Scientist: The binder covers a mostly helical patch of a fish aminopeptidase N, where aromatic and aliphatic side chains lie among polar ones. It is an 86-residue minibinder with three helices.

Target: MVSYGKLGYLSYTLNSTLIRKQDASFVITAVASNRVGHDLAWDFVREHWEYMFTEYGVGSFSFSSIISGVTAHLSTPAELQQLEEFVEEHGGAAGLGSATLAVQQALERTRINIQWLQDNQQELYNWFNSHLDRSS

Starting binder: SAEEEEEIERIVIELAGRLRNAAERLQRRRANGDSSEDIEEDEEEIRELGRKLREILKELEGSDSEEAKELRRIVRKMIRFAEIQL

The two are predicted to dock like this:
Amino acid sequence: MVSYGKLGYLSYTLNSTLIRKQDASFVITAVASNRVGHDLAWDFVREHWEYMFTEYGVGSFSFSSIISGVTAHLSTPAELQQLEEFVEEHGGAAGLGSATLAVQQALERTRINIQWLQDNQQELYNWFNSHLDRSS
Amino acid sequence: SAEEEEEIERIVIELAGRLRNAAERLQRRRANGDSSEDIEEDEEEIRELGRKLREILKELEGSDSEEAKELRRIVRKMIRFAEIQL
Repeated sequence: MVSYGKLGYLSYTLNSTLIRKQDASFVITAVASNRVGHDLAWDFVREHWEYMFTEYGVGSFSFSSIISGVTAHLSTPAELQQLEEFVEEHGGAAGLGSATLAVQQALERTRINIQWLQDNQQELYNWFNSHLDRSS
Repeated sequence: SAEEEEEIERIVIELAGRLRNAAERLQRRRANGDSSEDIEEDEEEIRELGRKLREILKELEGSDSEEAKELRRIVRKMIRFAEIQL
């Protein structure tokens, strides 16, 4: 399966001998650049949060980039819930470190996309139905 | 011209049908855990539809009729809908 190769690339970011820390954000965001890789990368960052926070979370420019990259495609209520639960779990006393703004922006962007669909999807489908069902 | 707008409307209706079908198929395939190749096929169809819709939007920019204005409004929503699916 193609996802094994992407998991391999992601796992290399846990070893600075294999992938330098300054390059980890490029690797993770490259994996996240399409929907299949996005889910893998988002799950990977959540699974390895303690490592990511320890290695990047204080003062690291790369950490904000990683979080922005793995949250860029979140667009469903279920994905918003995942992000909200992530913030509840990790946003407490230790906080989110340098990723705080990136996570806030991801929440806002995801909520905007959900709201747009709520406001527009039914009108769009009504337009389709009125024109496609009429056949002329 | 009115004839050109009517032709463009027919094309938009065709693209709308394809977009609805591709989006529903993509959603089903993601829910079923279908192969990444099948999912990527639907994603590419939606990208192609987005490109065609953007070309239509450019063709409509010169028209001031109420029909053209409504068609641009719907095409913009179709483009945004397509982007959110990806």

Colleague: Every structure and every effect on binding here is computed by a prediction model, not measured. The binder's third helix lies along target Trp116, Leu117, Leu124 and Trp127, its first covers target Phe128, and its second reaches target Val36. Each variant is compared with the parent sequence, the best design so far.

Scientist: Leu71, in the third helix, grazes target Trp127. Is Leu71Ile a downgrade?

Colleague: No, it is predicted to be a lateral move. Isoleucine makes no steady target contact, suggesting that the original touch matters little.

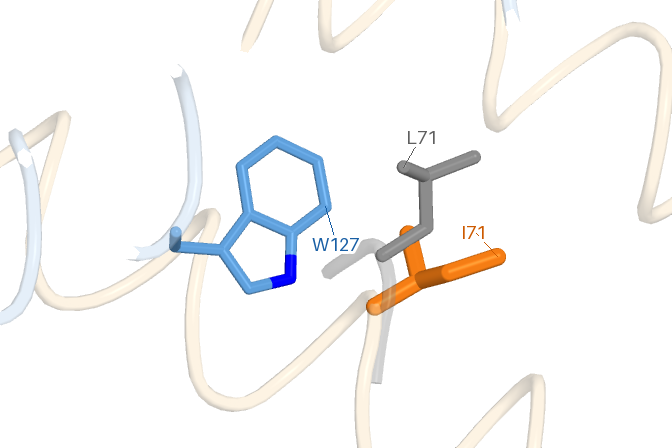
Leu71Ile beside target Trp127, with the old side chain gray, the new one orange and target residues blue. Here and below, any dashes link polar atoms that lie close in one sampled model; some don't hold up in repeat predictions, and the text doesn't count them.

Scientist: In the same helix, Lys77 rests against target Trp116, hydrogen-bonds to Asn120 and forms a salt bridge with Glu123. Arg80 contacts target Trp116 and hydrogen-bonds to Asn113. Does Lys77Trp with Arg80Val gain or lose affinity?

Colleague: It loses a great deal of predicted affinity, and the model cannot place the binder reliably. Lost polar bonds or tryptophan's bulk could be responsible, but the substitutions cannot be separated.

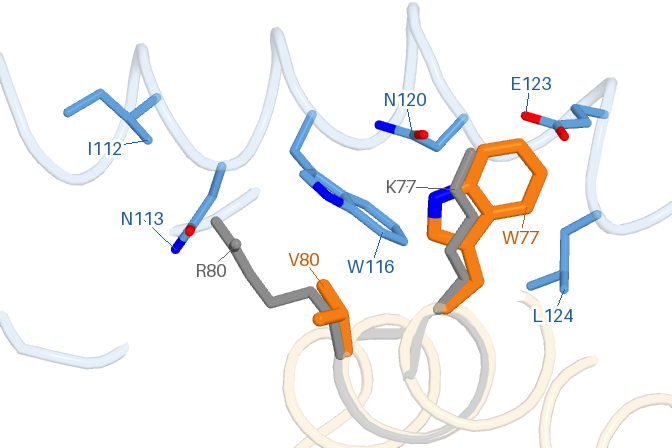
Lys77Trp and Arg80Val laid onto the parent pose, near target Asn113, Trp116, Asn120 and Glu123.

Scientist: First-helix Ile13 contacts target Trp127, His131 and Leu132. In the third helix, Phe81 sits among target Trp116, Leu117, Gln121, Leu124 and Tyr125, and Ile84 meets target Asn113, Trp116 and Leu117. Terminal Leu86 brushes target His73. Is combining Ile13Lys, Phe81Tyr, Ile84Leu and Leu86Ala likely to hurt?

Colleague: No, it should help, and this becomes the parent sequence. Lys13 retains target His131 and Leu132, Tyr81 keeps most of the old ring's neighbours, and Ala86 grazes target Arg35. Leu84 preserves its packing and adds a backbone hydrogen bond to that arginine. The helix end may be better seated, though no single substitution can take the credit.

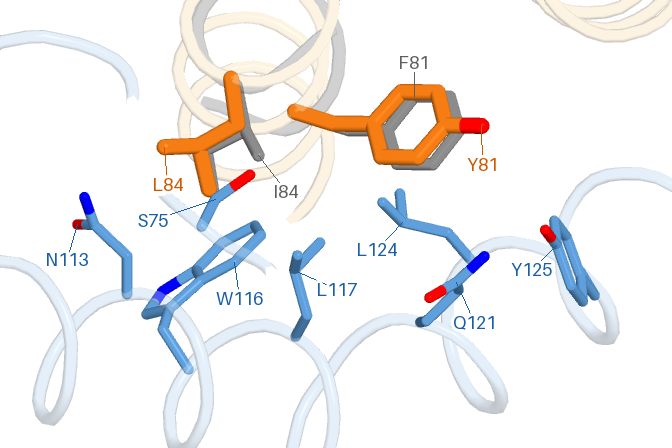
Phe81Tyr and Ile84Leu among target Asn113, Trp116, Leu117, Gln121, Leu124 and Tyr125.

Scientist: In the first helix, Arg20 lies against target Phe128 and Leu132, and Arg30 is near the like charge of target Arg35. In the third, Met78 contacts target Trp127 and Glu83 skims target His73. True or false: Arg20Leu, Arg30Gln, Met78Phe and Glu83Asp together favor binding.

Colleague: False; predicted binding is about the same. Leu20 meets target Tyr125 and Phe128, Phe78 meets target Leu124 and Trp127, and Gln30 removes the charge clash. However, binder Ala16 loses target Phe128, so gains and losses may cancel.

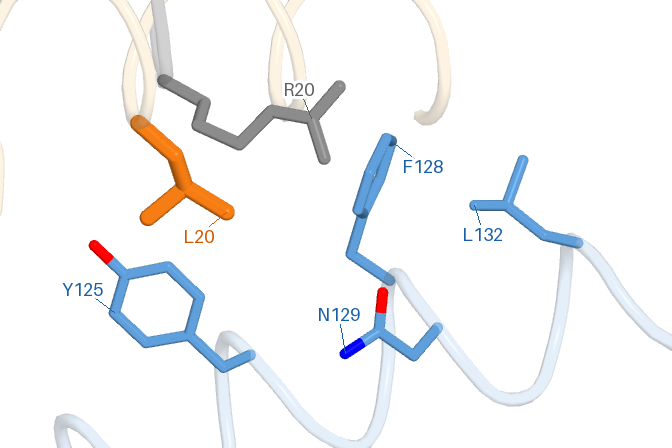
Arg20Leu near target Tyr125, Phe128 and Leu132.

Scientist: Ala16 and Arg20, a helical turn apart, both contact target Phe128 and Leu132. Is Ala16Tyr with Arg20Tyr likely to strengthen binding?

Colleague: No, the prediction is weaker binding. Tyr16 reaches target Leu124 and Phe128, while Tyr20 only grazes target Gln121 and Tyr125. The binder shifts and Leu84 loses its backbone hydrogen bond, so the two rings may be too bulky together.

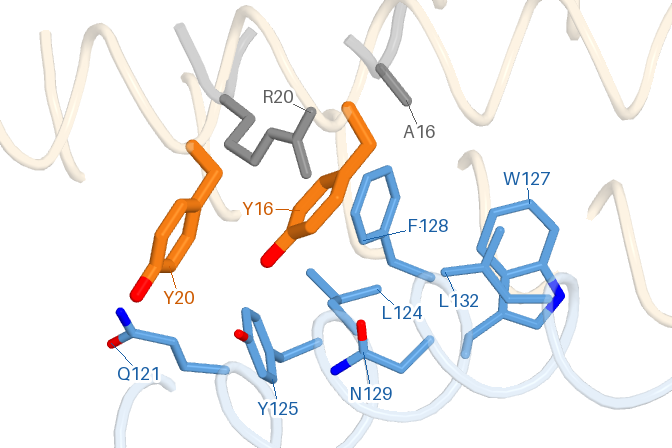
Ala16Tyr and Arg20Tyr around target Leu124, Tyr125, Phe128 and Leu132.

Scientist: Arg47, in the second helix, lightly touches target Asn34. Should Arg47Val count as a downgrade?

Colleague: No, the model puts it roughly level. Valine has no lasting target contact, so the arginine apparently contributes little.

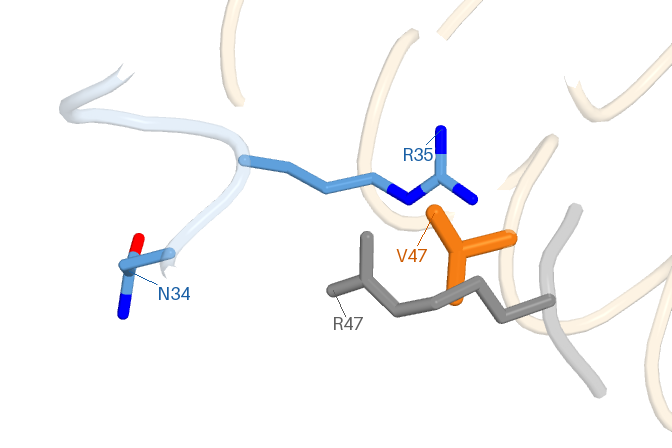
Arg47Val near target Asn34 and Arg35.

Scientist: Leu84 nestles against target Asn113, Trp116 and Leu117, with its backbone bonded to Arg35. Does Leu84Ala gain or lose affinity?

Colleague: Predicted affinity falls sharply. Alanine reaches only target Leu117, and binder Tyr81 loses target Trp116. The backbone bond to target Arg35 passes to binder Ala86, but a methyl group probably leaves too much of this hydrophobic site unfilled.

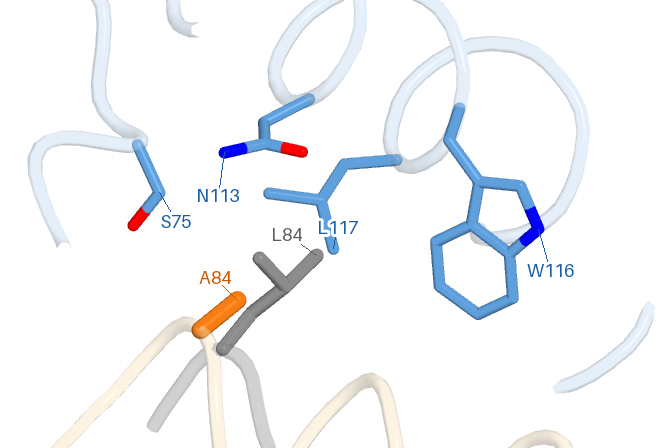
Leu84Ala beside target Asn113, Trp116 and Leu117.

Scientist: Lys77 lies along target Trp116 and Leu124 while bonding to Asn120 and Glu123. Would Lys77Ile hurt the interaction?

Colleague: No, it is expected to stay about the same. Isoleucine gives up the polar bonds but still contacts target Trp116 and Leu124. Nonpolar packing may supply much of this position's value.

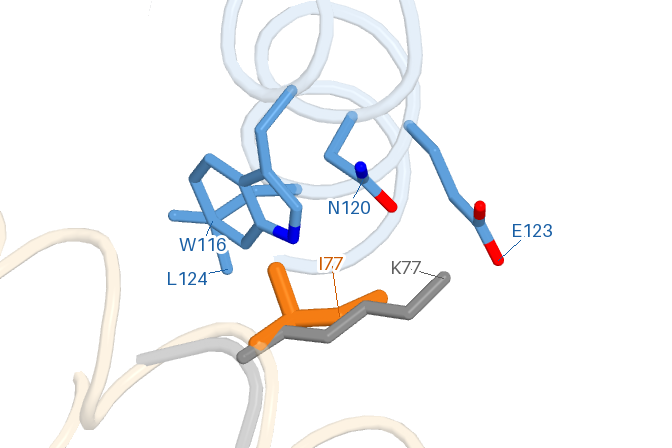
Lys77Ile among target Trp116, Asn120, Glu123 and Leu124.

Scientist: In the second helix, Glu44 has no steady target contact and Arg47 just reaches target Asn34. True or false: Glu44Asn with Arg47Gln favors binding.

Colleague: True, by prediction, and this is the new parent sequence. Asn44 hydrogen-bonds to target Asn34, and Gln47 to the backbone of target Ser33. Binder Glu40 also gains a bond to that asparagine, and binder Glu43 settles against target Val36. Amides both donate and accept hydrogen bonds, which plausibly suits this polar loop, although their individual shares are unknown.

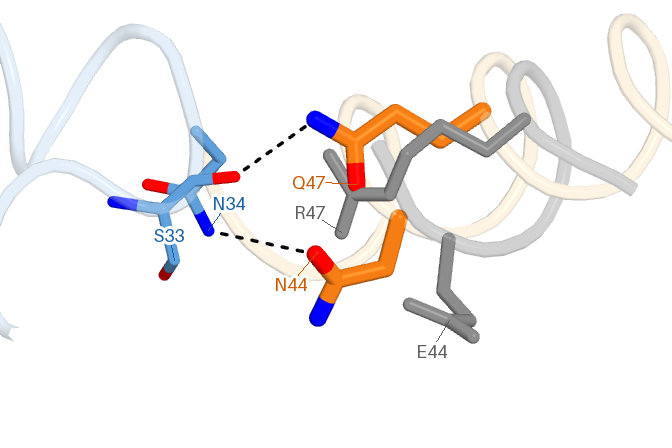
Glu44Asn and Arg47Gln facing target Ser33 and Asn34.

Scientist: Besides bonding to target Asn34, Glu40 contacts target Val36 and forms a salt bridge with Lys6. Is Glu40Gln likely to strengthen binding?

Colleague: No, it weakens modelled binding. Glutamine only brushes target Asn34 and Val36, and both bonds disappear. Since the side chains are similar in size, the negative charge probably matters.

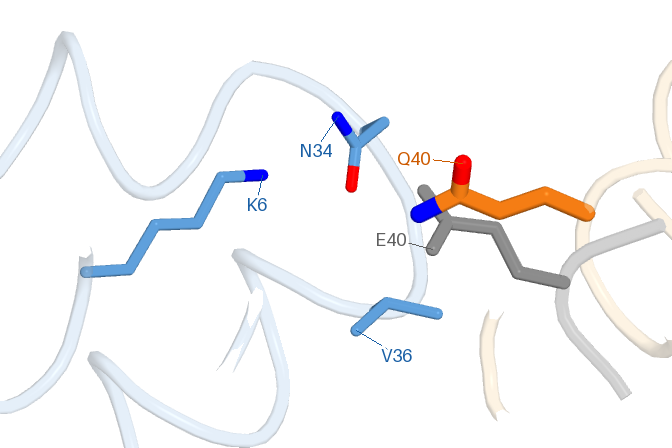
Glu40Gln near target Lys6, Asn34 and Val36.

Scientist: Gln47 bonds to the backbone of target Ser33, and Lys77 to target Asn120 and Glu123. Is Gln47Arg with Lys77Leu a downgrade?

Colleague: Yes, a predicted downgrade. Leu77 still lies against target Trp116, Asn120 and Glu123, without polar bonds. Arg47 loses the backbone bond, and binder Glu40 and Glu43 lose bonds to target Lys6 and Val36. Given that isoleucine is tolerated at 77, position 47 is the likelier cause, though it is not isolated.

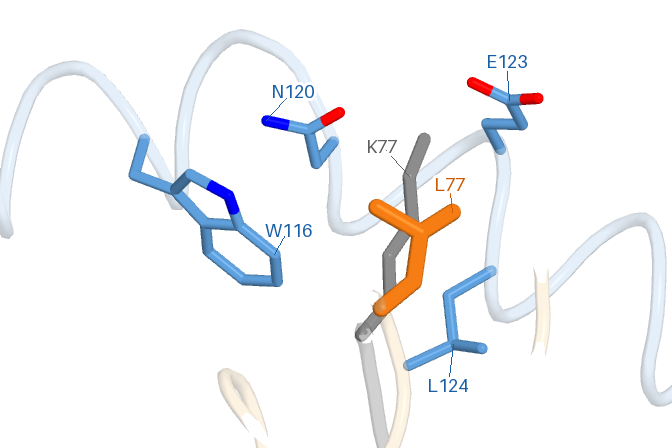
Lys77Leu beside target Trp116, Asn120, Glu123 and Leu124.

Scientist: Glu40 engages target Lys6, Asn34 and Val36, while Glu43 hydrogen-bonds to the backbone of target Arg35 and Val36. Does Glu40Ser with Glu43Gln gain or lose affinity?

Colleague: It loses computed affinity. Both new residues merely skim the target, and binder Asn44 loses its bond to target Asn34. This suggests an interdependent polar network, though removing the charge at 40 might alone explain the loss.

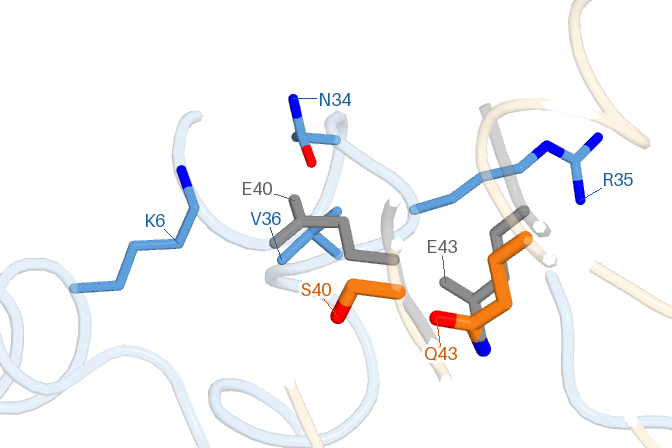
Glu40Ser and Glu43Gln near target Lys6, Asn34, Arg35 and Val36.

Scientist: Glu14, in the first helix, makes no steady target contact. Is Glu14Ala likely to hurt?

Colleague: No, the predicted interaction hardly changes. Alanine makes no contact either, as expected away from the interface.

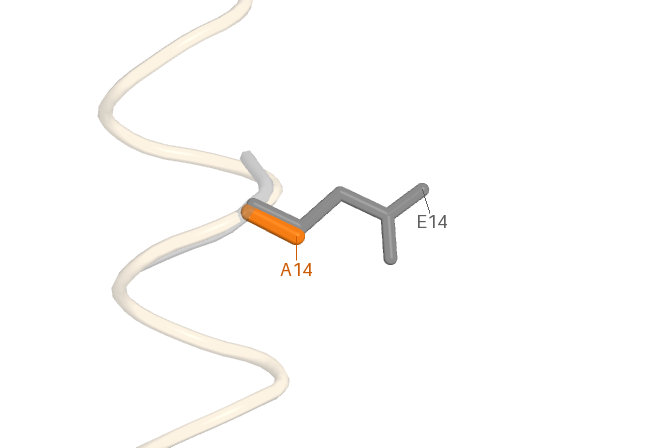
Glu14Ala, with no target residue close enough to draw.

Scientist: Lys77 still contacts target Trp116 and bonds to Asn120 and Glu123. True or false: Lys77Phe favors binding.

Colleague: False; the model leaves binding essentially unaffected. The ring covers those same residues without polar bonds, and binder Glu24 gains a salt bridge with target Arg134. A positive charge at 77 again appears dispensable.

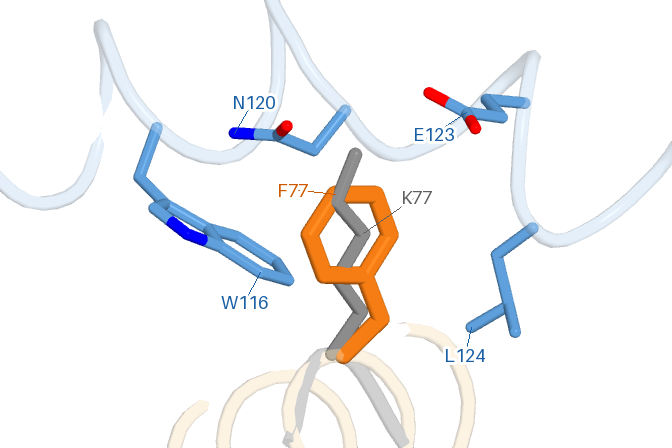
Lys77Phe among target Trp116, Asn120, Glu123 and Leu124.

Scientist: Arg20 contacts target Phe128 and Leu132, and Ser36 grazes target Val2, Ser3 and Val36. Ile74 rests on target Leu124 and Trp127, and Ala86 bonds backbone to backbone with target Arg35. Is combining Arg20Gln, Ser36Leu, Ile74Met and Ala86Tyr likely to strengthen binding?

Colleague: No, it is predicted to weaken it. Leu36 meets target Ser3 and Tyr86 keeps the backbone bond, but Gln20 loses target Leu132 and Met74 loses target Leu124. Binder Glu43 also loses its bond to target Arg35. Thinner hydrophobic coverage may contribute, but the blame cannot be assigned.

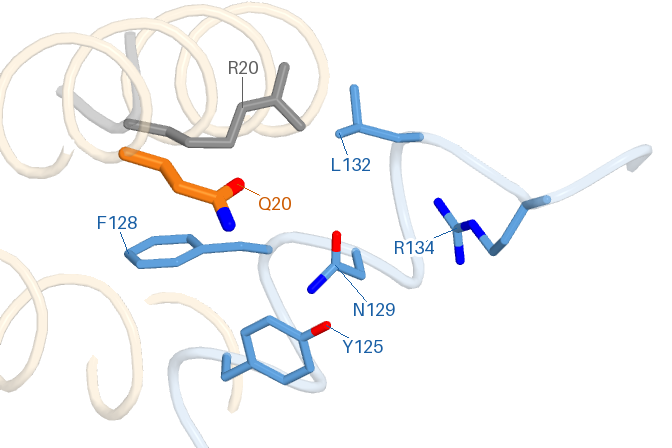
Arg20Gln near target Tyr125, Phe128 and Leu132.

Scientist: Ala23, in the first helix, has no lasting target contact. Is Ala23Leu a downgrade?

Colleague: No, it is a predicted upgrade and is carried forward. Leucine lightly touches target Tyr125 and Phe128, and binder Ala16 gains target Trp127, although binder Glu70 nears the like charge of target Glu123. Leucine may extend the hydrophobic cover, but such light contacts do not fully explain the gain.

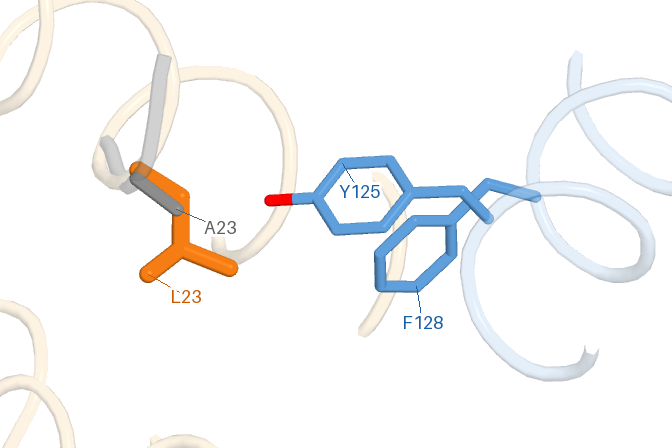
Ala23Leu beside target Tyr125 and Phe128.

Scientist: Which design is best overall?

Colleague: The one carrying Ile13Lys, Ala23Leu, Glu44Asn, Arg47Gln, Phe81Tyr, Ile84Leu and Leu86Ala. It is predicted to bind far better than the start, with a confidently modelled interface.

Final binder: SAEEEEEIERIVKELAGRLRNALERLQRRRANGDSSEDIEEDENEIQELGRKLREILKELEGSDSEEAKELRRIVRKMIRYAELQA

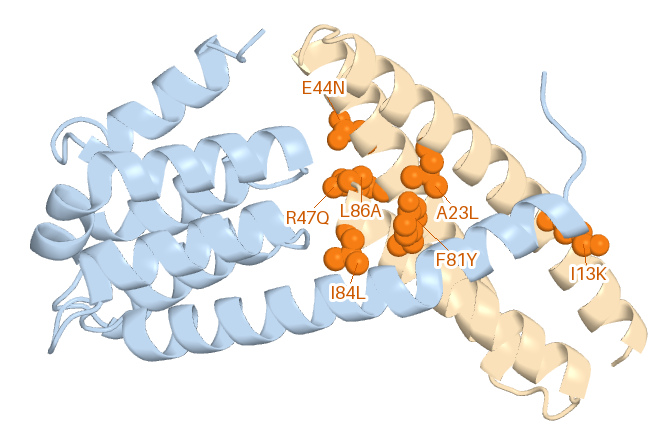
The final complex, with the target pale blue, the binder pale orange and side chains that differ from the start as orange spheres.

Scientist: What does this target want from a binder?

Colleague: The predictions favor hydrophobic coverage from target Trp116 to Leu132. On the binder, that means leucine at 84, an aromatic ring at 81, nonpolar residues at 74 and 78, and leucine at 23. Position 77 accepts lysine, isoleucine or phenylalanine. Around target Lys6 and the loop from Ser33, they favor polar partners: glutamate at binder position 40, probably also at 43, and amides at 44 and 47.

They argue against shrinking 84 to alanine, neutralizing 40, placing tyrosines at both 16 and 20, or pairing tryptophan at 77 with valine at 80.